Student: The target is a cupin domain-containing protein from Eubacterium: MYYTHETEHDYRHGDHGPKYLMMGPKSNFGIVRLRPGDQVSPHHHAVMEENFYILEGQVTITIDGNPHIYAPGDFIHLDSGEVHTLSNPGDLPARFIVVTNPYLDHADKIAND

The starting binder is an antibody Fv: VH: QVQLVQSGAEVKKPGSSVKVSCKASGYIFTDHVIHWVRQAPGQGLEWMGWILPLFGIKQYNEKFKGRVTITADKSTSTAYMELSSLRSEDTAVYYCARLEEEPSYWGQGTTVTVSS VL: DIQMTQSPSSLSASVGDRVTITCKASQNVDDYLAWYQQKPGKAPKSLISSATYLESGVPSRFSGSGSGTDFTLTISSLQPEDFATYFCQQYHVVPWTFGQGTKVEIK

Structure prediction before any mutation:
Amino acid sequence: MYYTHETEHDYRHGDHGPKYLMMGPKSNFGIVRLRPGDQVSPHHHAVMEENFYILEGQVTITIDGNPHIYAPGDFIHLDSGEVHTLSNPGDLPARFIVVTNPYLDHADKIAND
Amino acid sequence: QVQLVQSGAEVKKPGSSVKVSCKASGYIFTDHVIHWVRQAPGQGLEWMGWILPLFGIKQYNEKFKGRVTITADKSTSTAYMELSSLRSEDTAVYYCARLEEEPSYWGQGTTVTVSS
Amino acid sequence: DIQMTQSPSSLSASVGDRVTITCKASQNVDDYLAWYQQKPGKAPKSLISSATYLESGVPSRFSGSGSGTDFTLTISSLQPEDFATYFCQQYHVVPWTFGQGTKVEIK
């Protein structure tokens, strides 16, 4: 059994970016905070799947070139190979859960530009 | 105390193969990706690929064009990297490593010299 | 592949000096940039990940900055144990690629 609380973890950039509550062995569980204007470059994964659950604010996720705005309570699953970007074009911070399976840290990320 | 202990130095002829071992201890071997990275004399580092022993999932740098094979033996907690069709430019120190966003852990390196 | 170019390739400095090393990526790597220290005959050691995150046990005189394509490693007051070669590495996308290194030598 493993227990933690999100306040025991720091965002990697102080007030934004990821913080990881669990890193492996089978899945990675993180919370991401995006400031207004923050974005993640287009990419896909060779093996891992990703699951997003929106906690606060709005997140624009573009999947295979198709943008959609997601709000708290929305759940988004991405299969391996699906090209995606994430951004917060709004005026307020956004937060979301990300879960990846399997845990590959950053070793599985392939650029799409 | 995480340790990655590699096999000893090797001298090889062009066209042959080399297989470097990396024995892991101090953690659960199956649970972490093992990377292979090499460093030619006086040069920077070059990433070769990785394996996740739990599922046998792996990825290679395309630069090696199918010359590299990375494997793991869960029963001995040992990862292997085999490089075939050796060329003189493959002369390097070969490292196994855990390269996560926390303190990295590196093997001591294995010197492979390819000469005629 | 993403090319990582460091400047300078070598420098000479004295204990107490402020040292700055730059790293330029040929393409955007967001903040997936690491810095390593390597001493002769030794494996590399992680100093910084996520461009700015100081790894556990690394002295606070080390700091990283930048995002996108332009990154900097700073040593605020050089110590005798800091004479080494420093490498940047992108881990945004595979293949992961490293800078050619910057050798910091005693003056």

Where do they meet?

Tutor: H: and L: mark the antibody's heavy and light chains, unprefixed residues belong to the target, and numbering is sequential along each chain. The heavy chain covers Pro25, Val47 and the loop around Leu104. The light chain meets Ser41, His13 and the strand from Lys109 to Ala111. Both reach Arg12, His106 and Ala107. All structures, and all verdicts on whether a mutation helps binding, are computed rather than measured.

Student: Call the best design so far the template. Would H:Glu100Asp, L:Asp31Asn and L:Tyr32Leu together improve it?

Tutor: Probably not; the mutant looks far worse and cannot be placed reliably. In the template, H:Glu100 touches Asp105, L:Asp31 hydrogen-bonds to His13, and L:Tyr32 lies against His106 and hydrogen-bonds to Lys109. Leucine lacks tyrosine's ring and hydroxyl, but this mutant cannot single out a cause.

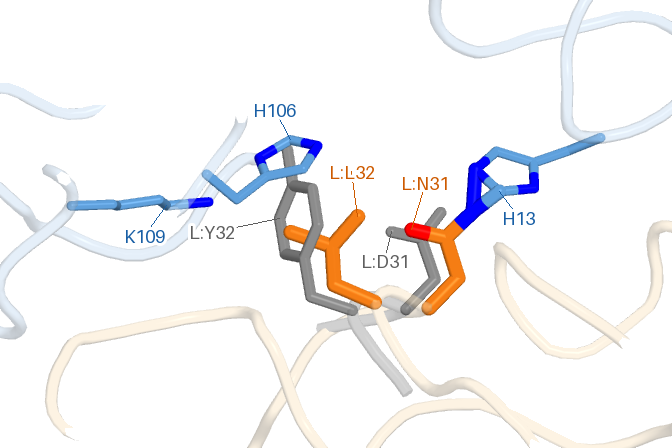
L:Tyr32Leu and L:Asp31Asn with His13, His106 and Lys109, showing old side chains in gray, new ones in orange and target residues in blue. In every panel, a dashed line is a polar contact in that particular model; only those that persist from model to model count as bonds in the text.

Student: Does H:Glu101Pro, in CDR-H3, bind more tightly than the template?

Tutor: No, predicted binding is essentially unchanged, so the template stays. Proline gives up a salt bridge to Arg12 and hydrogen bonds to Asp105 and His106. Perhaps in compensation, it touches Met23 and removes one negative charge near Asp105, which gains a hydrogen bond from H:His35.

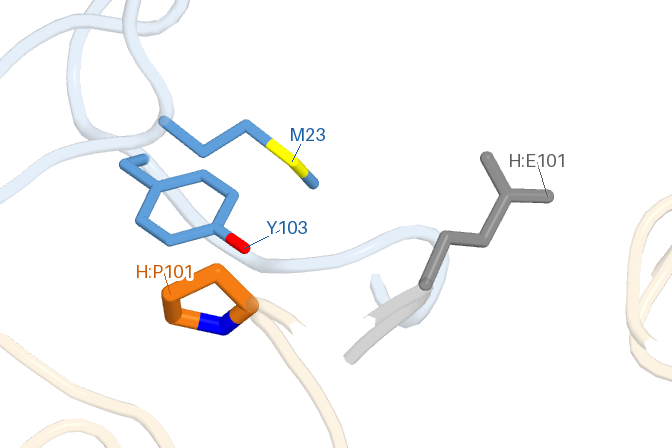
H:Glu101Pro with Met23 and Tyr103, the old binder superposed on the new pose.

Student: Is H:Glu100Asp alone a poorer binder?

Tutor: No, it is predicted to be equivalent, and is not kept. The shorter residue makes a backbone hydrogen bond to Asp105, but their negative charges sit close. This suggests that the first mutant's trouble involves its light-chain mutations.

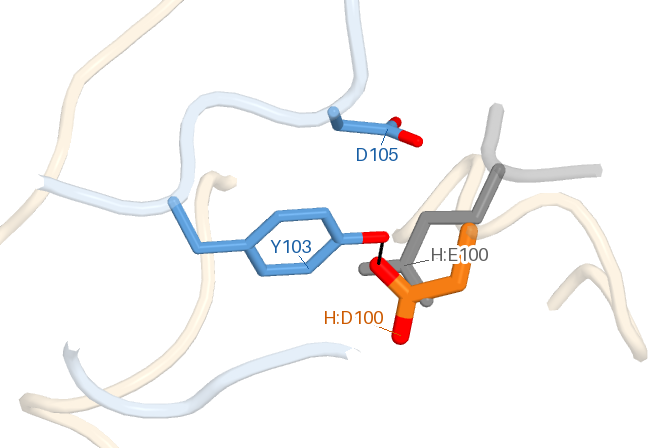
H:Glu100Asp with Tyr103 and Asp105.

Student: Where does a mutant with H:Asp31Phe, L:Asp30His and L:Ser50Leu land?

Tutor: Far below the template in the predictions, with no dependable pose. Originally, H:Asp31 touches Pro25, L:Asp30 hydrogen-bonds to Ser41, and L:Ser50 hydrogen-bonds to Arg12. Bulkier replacements may fit poorly, though their separate effects are unknown.

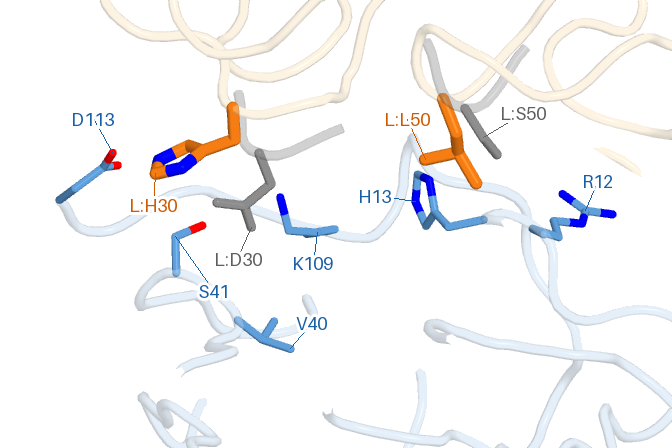
L:Asp30His and L:Ser50Leu with Arg12, His13, Ser41 and Lys109.

Student: Would L:His92Asp, in CDR-L3, make the binder better?

Tutor: Probably, yes, by a large margin, and it becomes the template. Histidine hydrogen-bonds to Lys109, whereas aspartate forms a salt bridge with it and adds hydrogen bonds to His106. Elsewhere, L:Asp31 gains a salt bridge to Arg12, though some heavy-chain packing goes. Pairing an acid with the lysine's positive charge plausibly drives the gain.

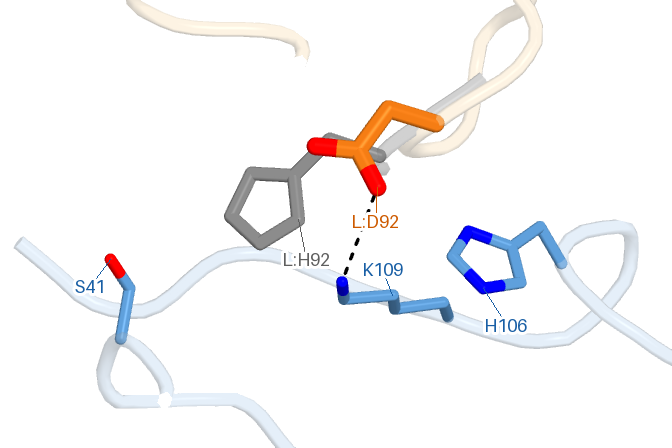
L:His92Asp with Ser41, His106 and Lys109.

Student: Do H:Asp31Ser and H:Leu54Tyr together tighten binding?

Tutor: No; predicted binding is far weaker. Serine in CDR-H1 still touches Pro25, while tyrosine in CDR-H2 keeps leucine's contacts with Pro25 and Lys26 and adds a hydrogen bond to Lys26. The contacts do not explain the drop.

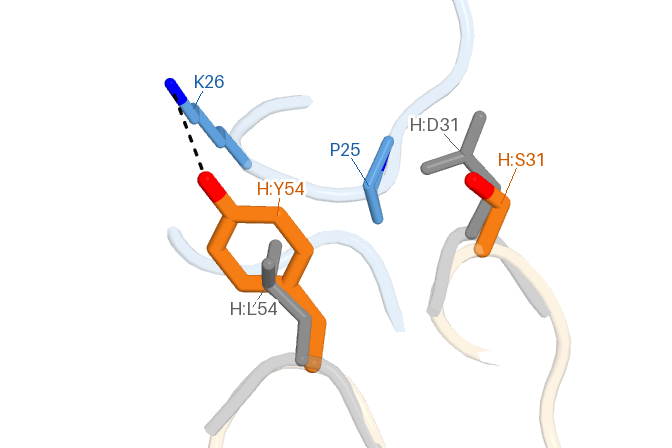
H:Leu54Tyr and H:Asp31Ser with Pro25 and Lys26.

Student: Is the mutant with H:Val33Leu, L:Tyr91Ser and L:Val94Leu a poorer binder?

Tutor: No, it is modelled as equivalent, so the template stands. H:Leu33 grazes Ala107 as well as Leu104, and L:Ser91 retains only tyrosine's faint contact with His106. L:Leu94 preserves the packing on Ala107 and the backbone hydrogen bond to Lys109. Some packing on Leu104 and His106 disappears, as does the H:Glu101 salt bridge to Arg12, without evident net cost.

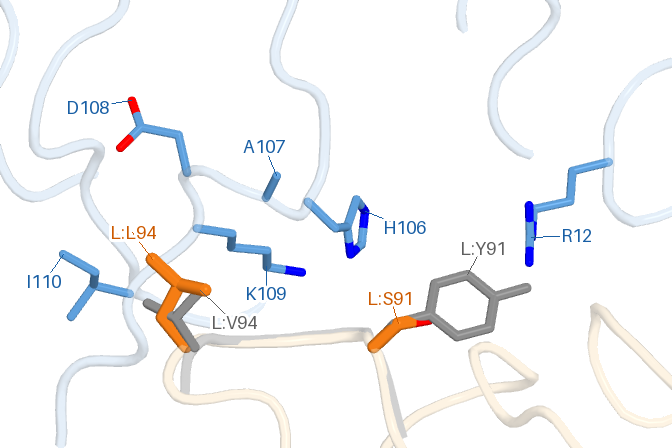
L:Val94Leu and L:Tyr91Ser with Arg12 and His106 through Ile110.

Student: Where does the combination of H:Leu52Glu, H:Glu101Asp and L:Val94Glu land?

Tutor: Far below the template, by prediction. H:Glu52 still touches Leu104, but the shorter H:Asp101 loses the Arg12 salt bridge. L:Glu94 trades packing on Ala107 for a hydrogen bond to the Asp108 backbone, and H:Trp50 loses its hydrogen bond to Ala107. Extra acids may be unwelcome beside a loop already carrying Asp105 and Asp108.

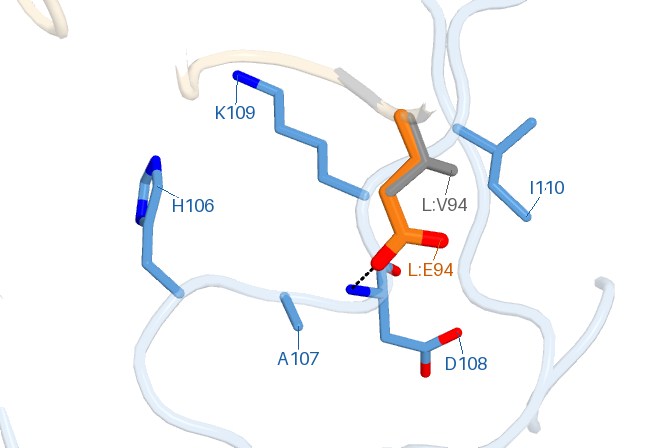
L:Val94Glu with His106 through Ile110.

Student: Would L:Tyr32Ser, L:Tyr91Trp and L:Asp92His make the binder better?

Tutor: Probably not; it looks far worse, and its placement is uncertain. The mutations remove the ring lying against Arg12 and His106, enlarge a residue that only brushes them, and take away the acid paired with Lys109. The starting design has a defined pose with L:His92, so that reversal is unlikely to be the whole cause.

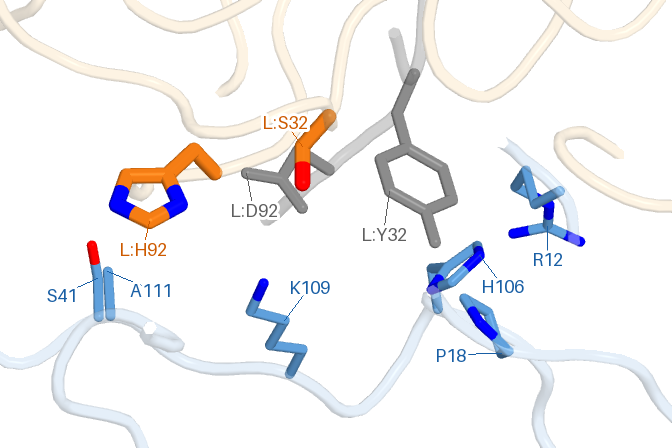
L:Asp92His and L:Tyr32Ser with Arg12, Ser41, His106 and Lys109.

Student: Does L:Tyr91Phe alone bind more tightly?

Tutor: No; binding is expected to be weaker. Either ring only skims Arg12 and His106, but H:Glu101 loses its salt bridge to Arg12. The hydroxyl may help organize its neighbors, though the mutant containing L:Ser91 loses that bridge too and holds level, so the explanation is incomplete.

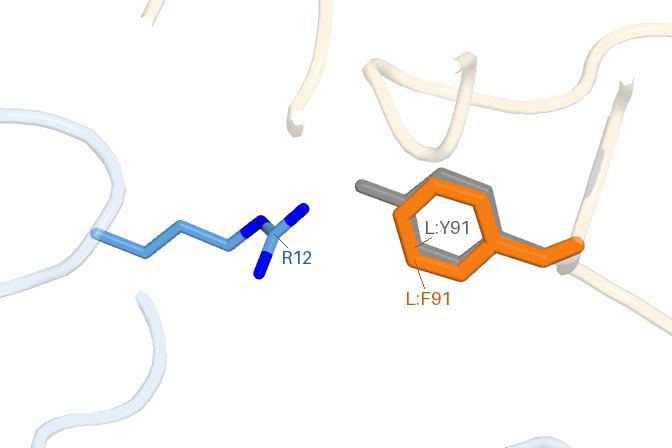
L:Tyr91Phe with Arg12.

Student: Do H:Val33Leu, H:Lys58Thr and L:Val94Leu give a poorer binder?

Tutor: No, a better one in the predictions, and all three enter the template. H:Leu33 again grazes Leu104 and Ala107, L:Leu94 keeps valine's contacts, and H:Leu52 loses packing on Leu104. Neither H:Lys58 nor H:Thr58, in CDR-H2, steadily touches the target. Compared with the earlier mutant sharing both leucines, this one retains L:Tyr91 and adds H:Thr58. Either difference could matter; the contacts offer no clear reason.

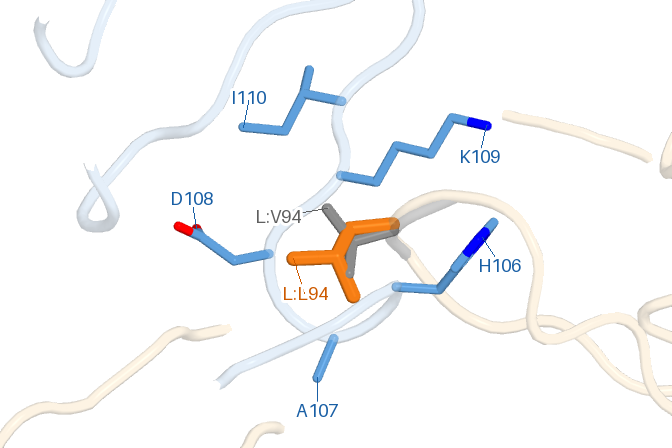
L:Val94Leu with His106 through Ile110.

Student: Where does L:Asp30Tyr with L:Asp31Glu, both in CDR-L1, land?

Tutor: Its predicted binding falls far below the template's. L:Tyr30 swaps a faint His13 contact for a hydrogen bond to Ser41. L:Glu31 holds His13 but loses aspartate's salt bridge to Arg12, which also loses its bonds to H:Glu101 and L:Ser50. Disruption around Arg12 is a likely cause, suggesting that geometry matters as well as charge.

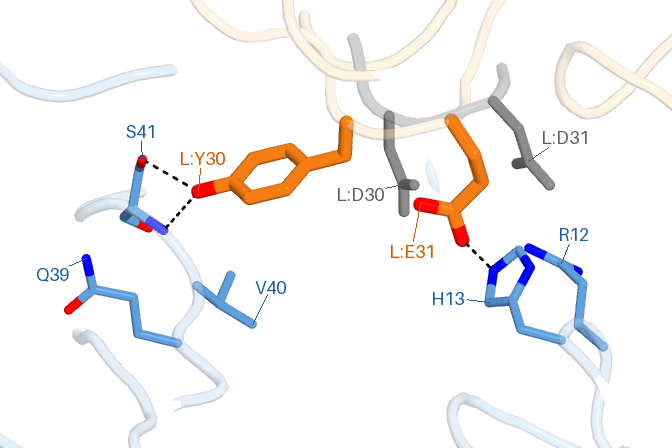
L:Asp31Glu and L:Asp30Tyr with Arg12, His13 and Ser41.

Student: Would H:Leu52Arg with L:Leu33Phe improve the binder?

Tutor: Probably, yes, and both join the template. In CDR-H2, H:Leu52 only brushes Pro102 and Leu104, whereas arginine rests against Leu104 and hydrogen-bonds to the backbones of Pro25 and Tyr103. Its long side chain is well suited to reaching carbonyl oxygens, which may outweigh light-chain hydrogen bonds lost at His106. L:Phe33 in CDR-L1, like the leucine before it, makes no lasting target contact, but it could contribute indirectly.

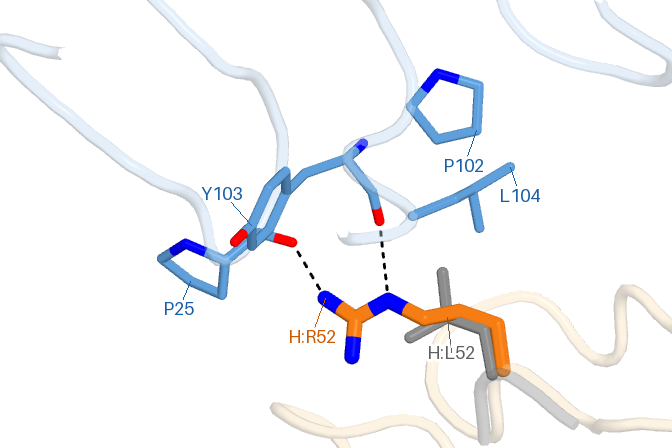
H:Leu52Arg with Pro25, Pro102, Tyr103 and Leu104.

Student: Does the mutant with L:Asp31Tyr and L:Tyr32Leu bind more tightly?

Tutor: No; computed binding is far weaker. L:Tyr31 still touches His13 and L:Leu32 still touches His106, but both positions let go of Arg12. Losing an acid and an aromatic ring beside that arginine probably accounts for the decline.

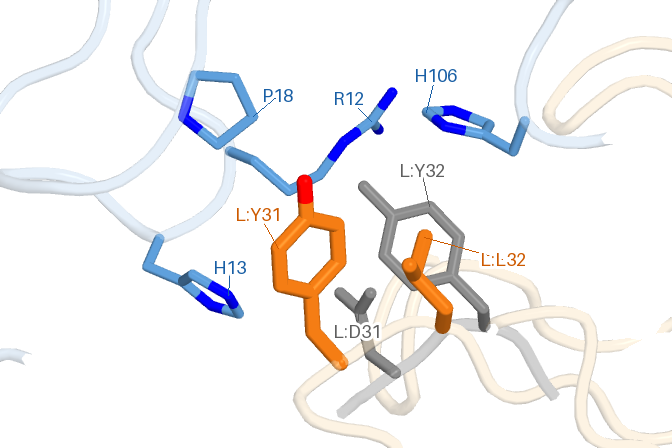
L:Asp31Tyr and L:Tyr32Leu with Arg12, His13, Pro18 and His106.

Student: Is H:Ile57Leu, in CDR-H2, a poorer binder?

Tutor: No, it is predicted to be equivalent, and the template stays. Both isomers make a hydrophobic contact with Val47, and an added contact between H:Gln59 and Val47 brings no clear benefit.

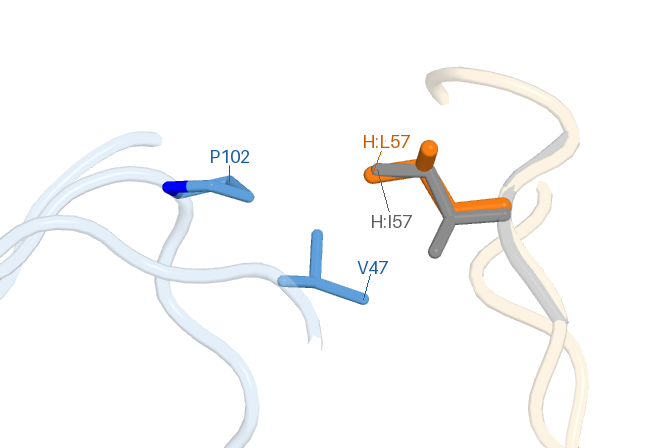
H:Ile57Leu with Val47 and Pro102.

Student: Where does H:Ile57Val land?

Tutor: On par in the predictions, so isoleucine remains. The smaller valine still reaches Val47, suggesting that this spot accepts several aliphatic shapes.

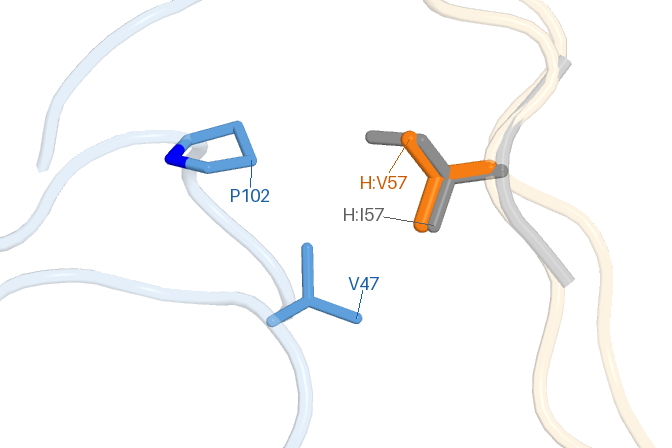
H:Ile57Val with Val47 and Pro102.

Student: Would L:Asp92Thr make the binder better?

Tutor: Probably not; it looks far worse, with no trustworthy pose. Aspartate hydrogen-bonds to His106 and forms a salt bridge with Lys109, which neutral, branched threonine cannot fully reproduce. This single mutation supports the inference that aspartate's charge and shape matter here.

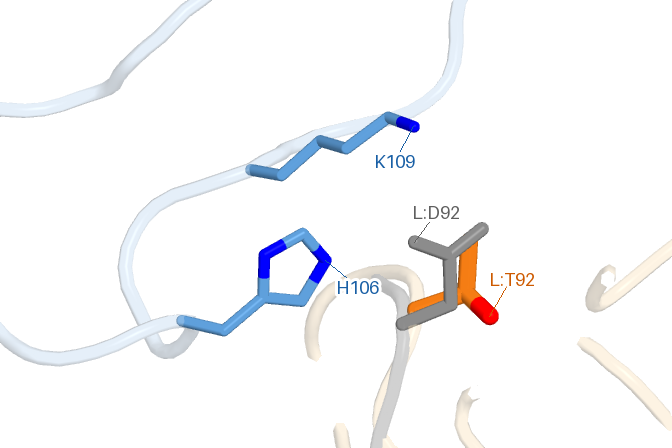
L:Asp92Thr with His106 and Lys109, the mutant superposed on the template's pose.

Student: Which design is best overall?

Tutor: The one carrying H:Val33Leu, H:Leu52Arg, H:Lys58Thr, L:Leu33Phe, L:His92Asp and L:Val94Leu. It is predicted to bind far better than the starting design, with a confidently modelled interface. Its sequence is: VH: QVQLVQSGAEVKKPGSSVKVSCKASGYIFTDHLIHWVRQAPGQGLEWMGWIRPLFGITQYNEKFKGRVTITADKSTSTAYMELSSLRSEDTAVYYCARLEEEPSYWGQGTTVTVSS VL: DIQMTQSPSSLSASVGDRVTITCKASQNVDDYFAWYQQKPGKAPKSLISSATYLESGVPSRFSGSGSGTDFTLTISSLQPEDFATYFCQQYDVLPWTFGQGTKVEIK

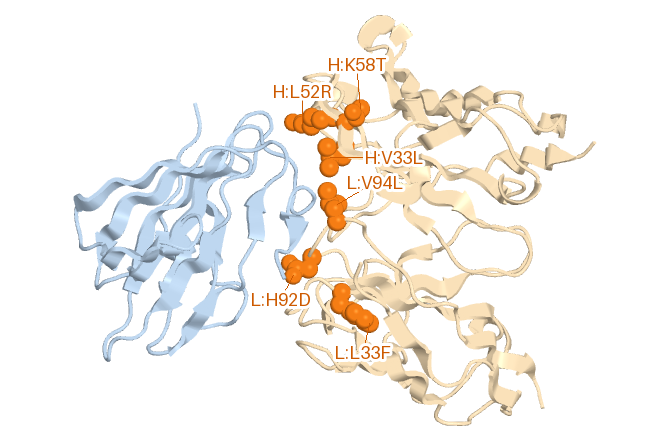
The whole final complex, with the target pale blue, the binder pale orange and side chains that differ from the start as orange spheres.

Student: What does this target want from a binder?

Tutor: The predictions most clearly favor L:Asp92, a short acid facing Lys109 and His106. They also favor surrounding Arg12 with the acid L:Asp31, the ring of L:Tyr32 and the small, polar L:Ser50, although that evidence comes from combined mutations.

Along the stretch from Leu104 to Lys109, the favored design offers hydrophobic packing from H:Leu33, H:Trp50, L:Leu94 and L:Trp96, while H:Arg52 donates hydrogen bonds to nearby target backbone. The tryptophans are untested, and the leucines and arginine improve the predictions only as parts of combinations. Beside Val47, leucine or valine serves as well as H:Ile57.

The predictions disfavor neutral replacements for L:Asp92, phenylalanine in place of L:Tyr91, and the pairing of H:Ser31 with H:Tyr54. They also argue against combinations that add acids near the loop carrying Asp105 and Asp108, or that strip Arg12 of its light-chain partners.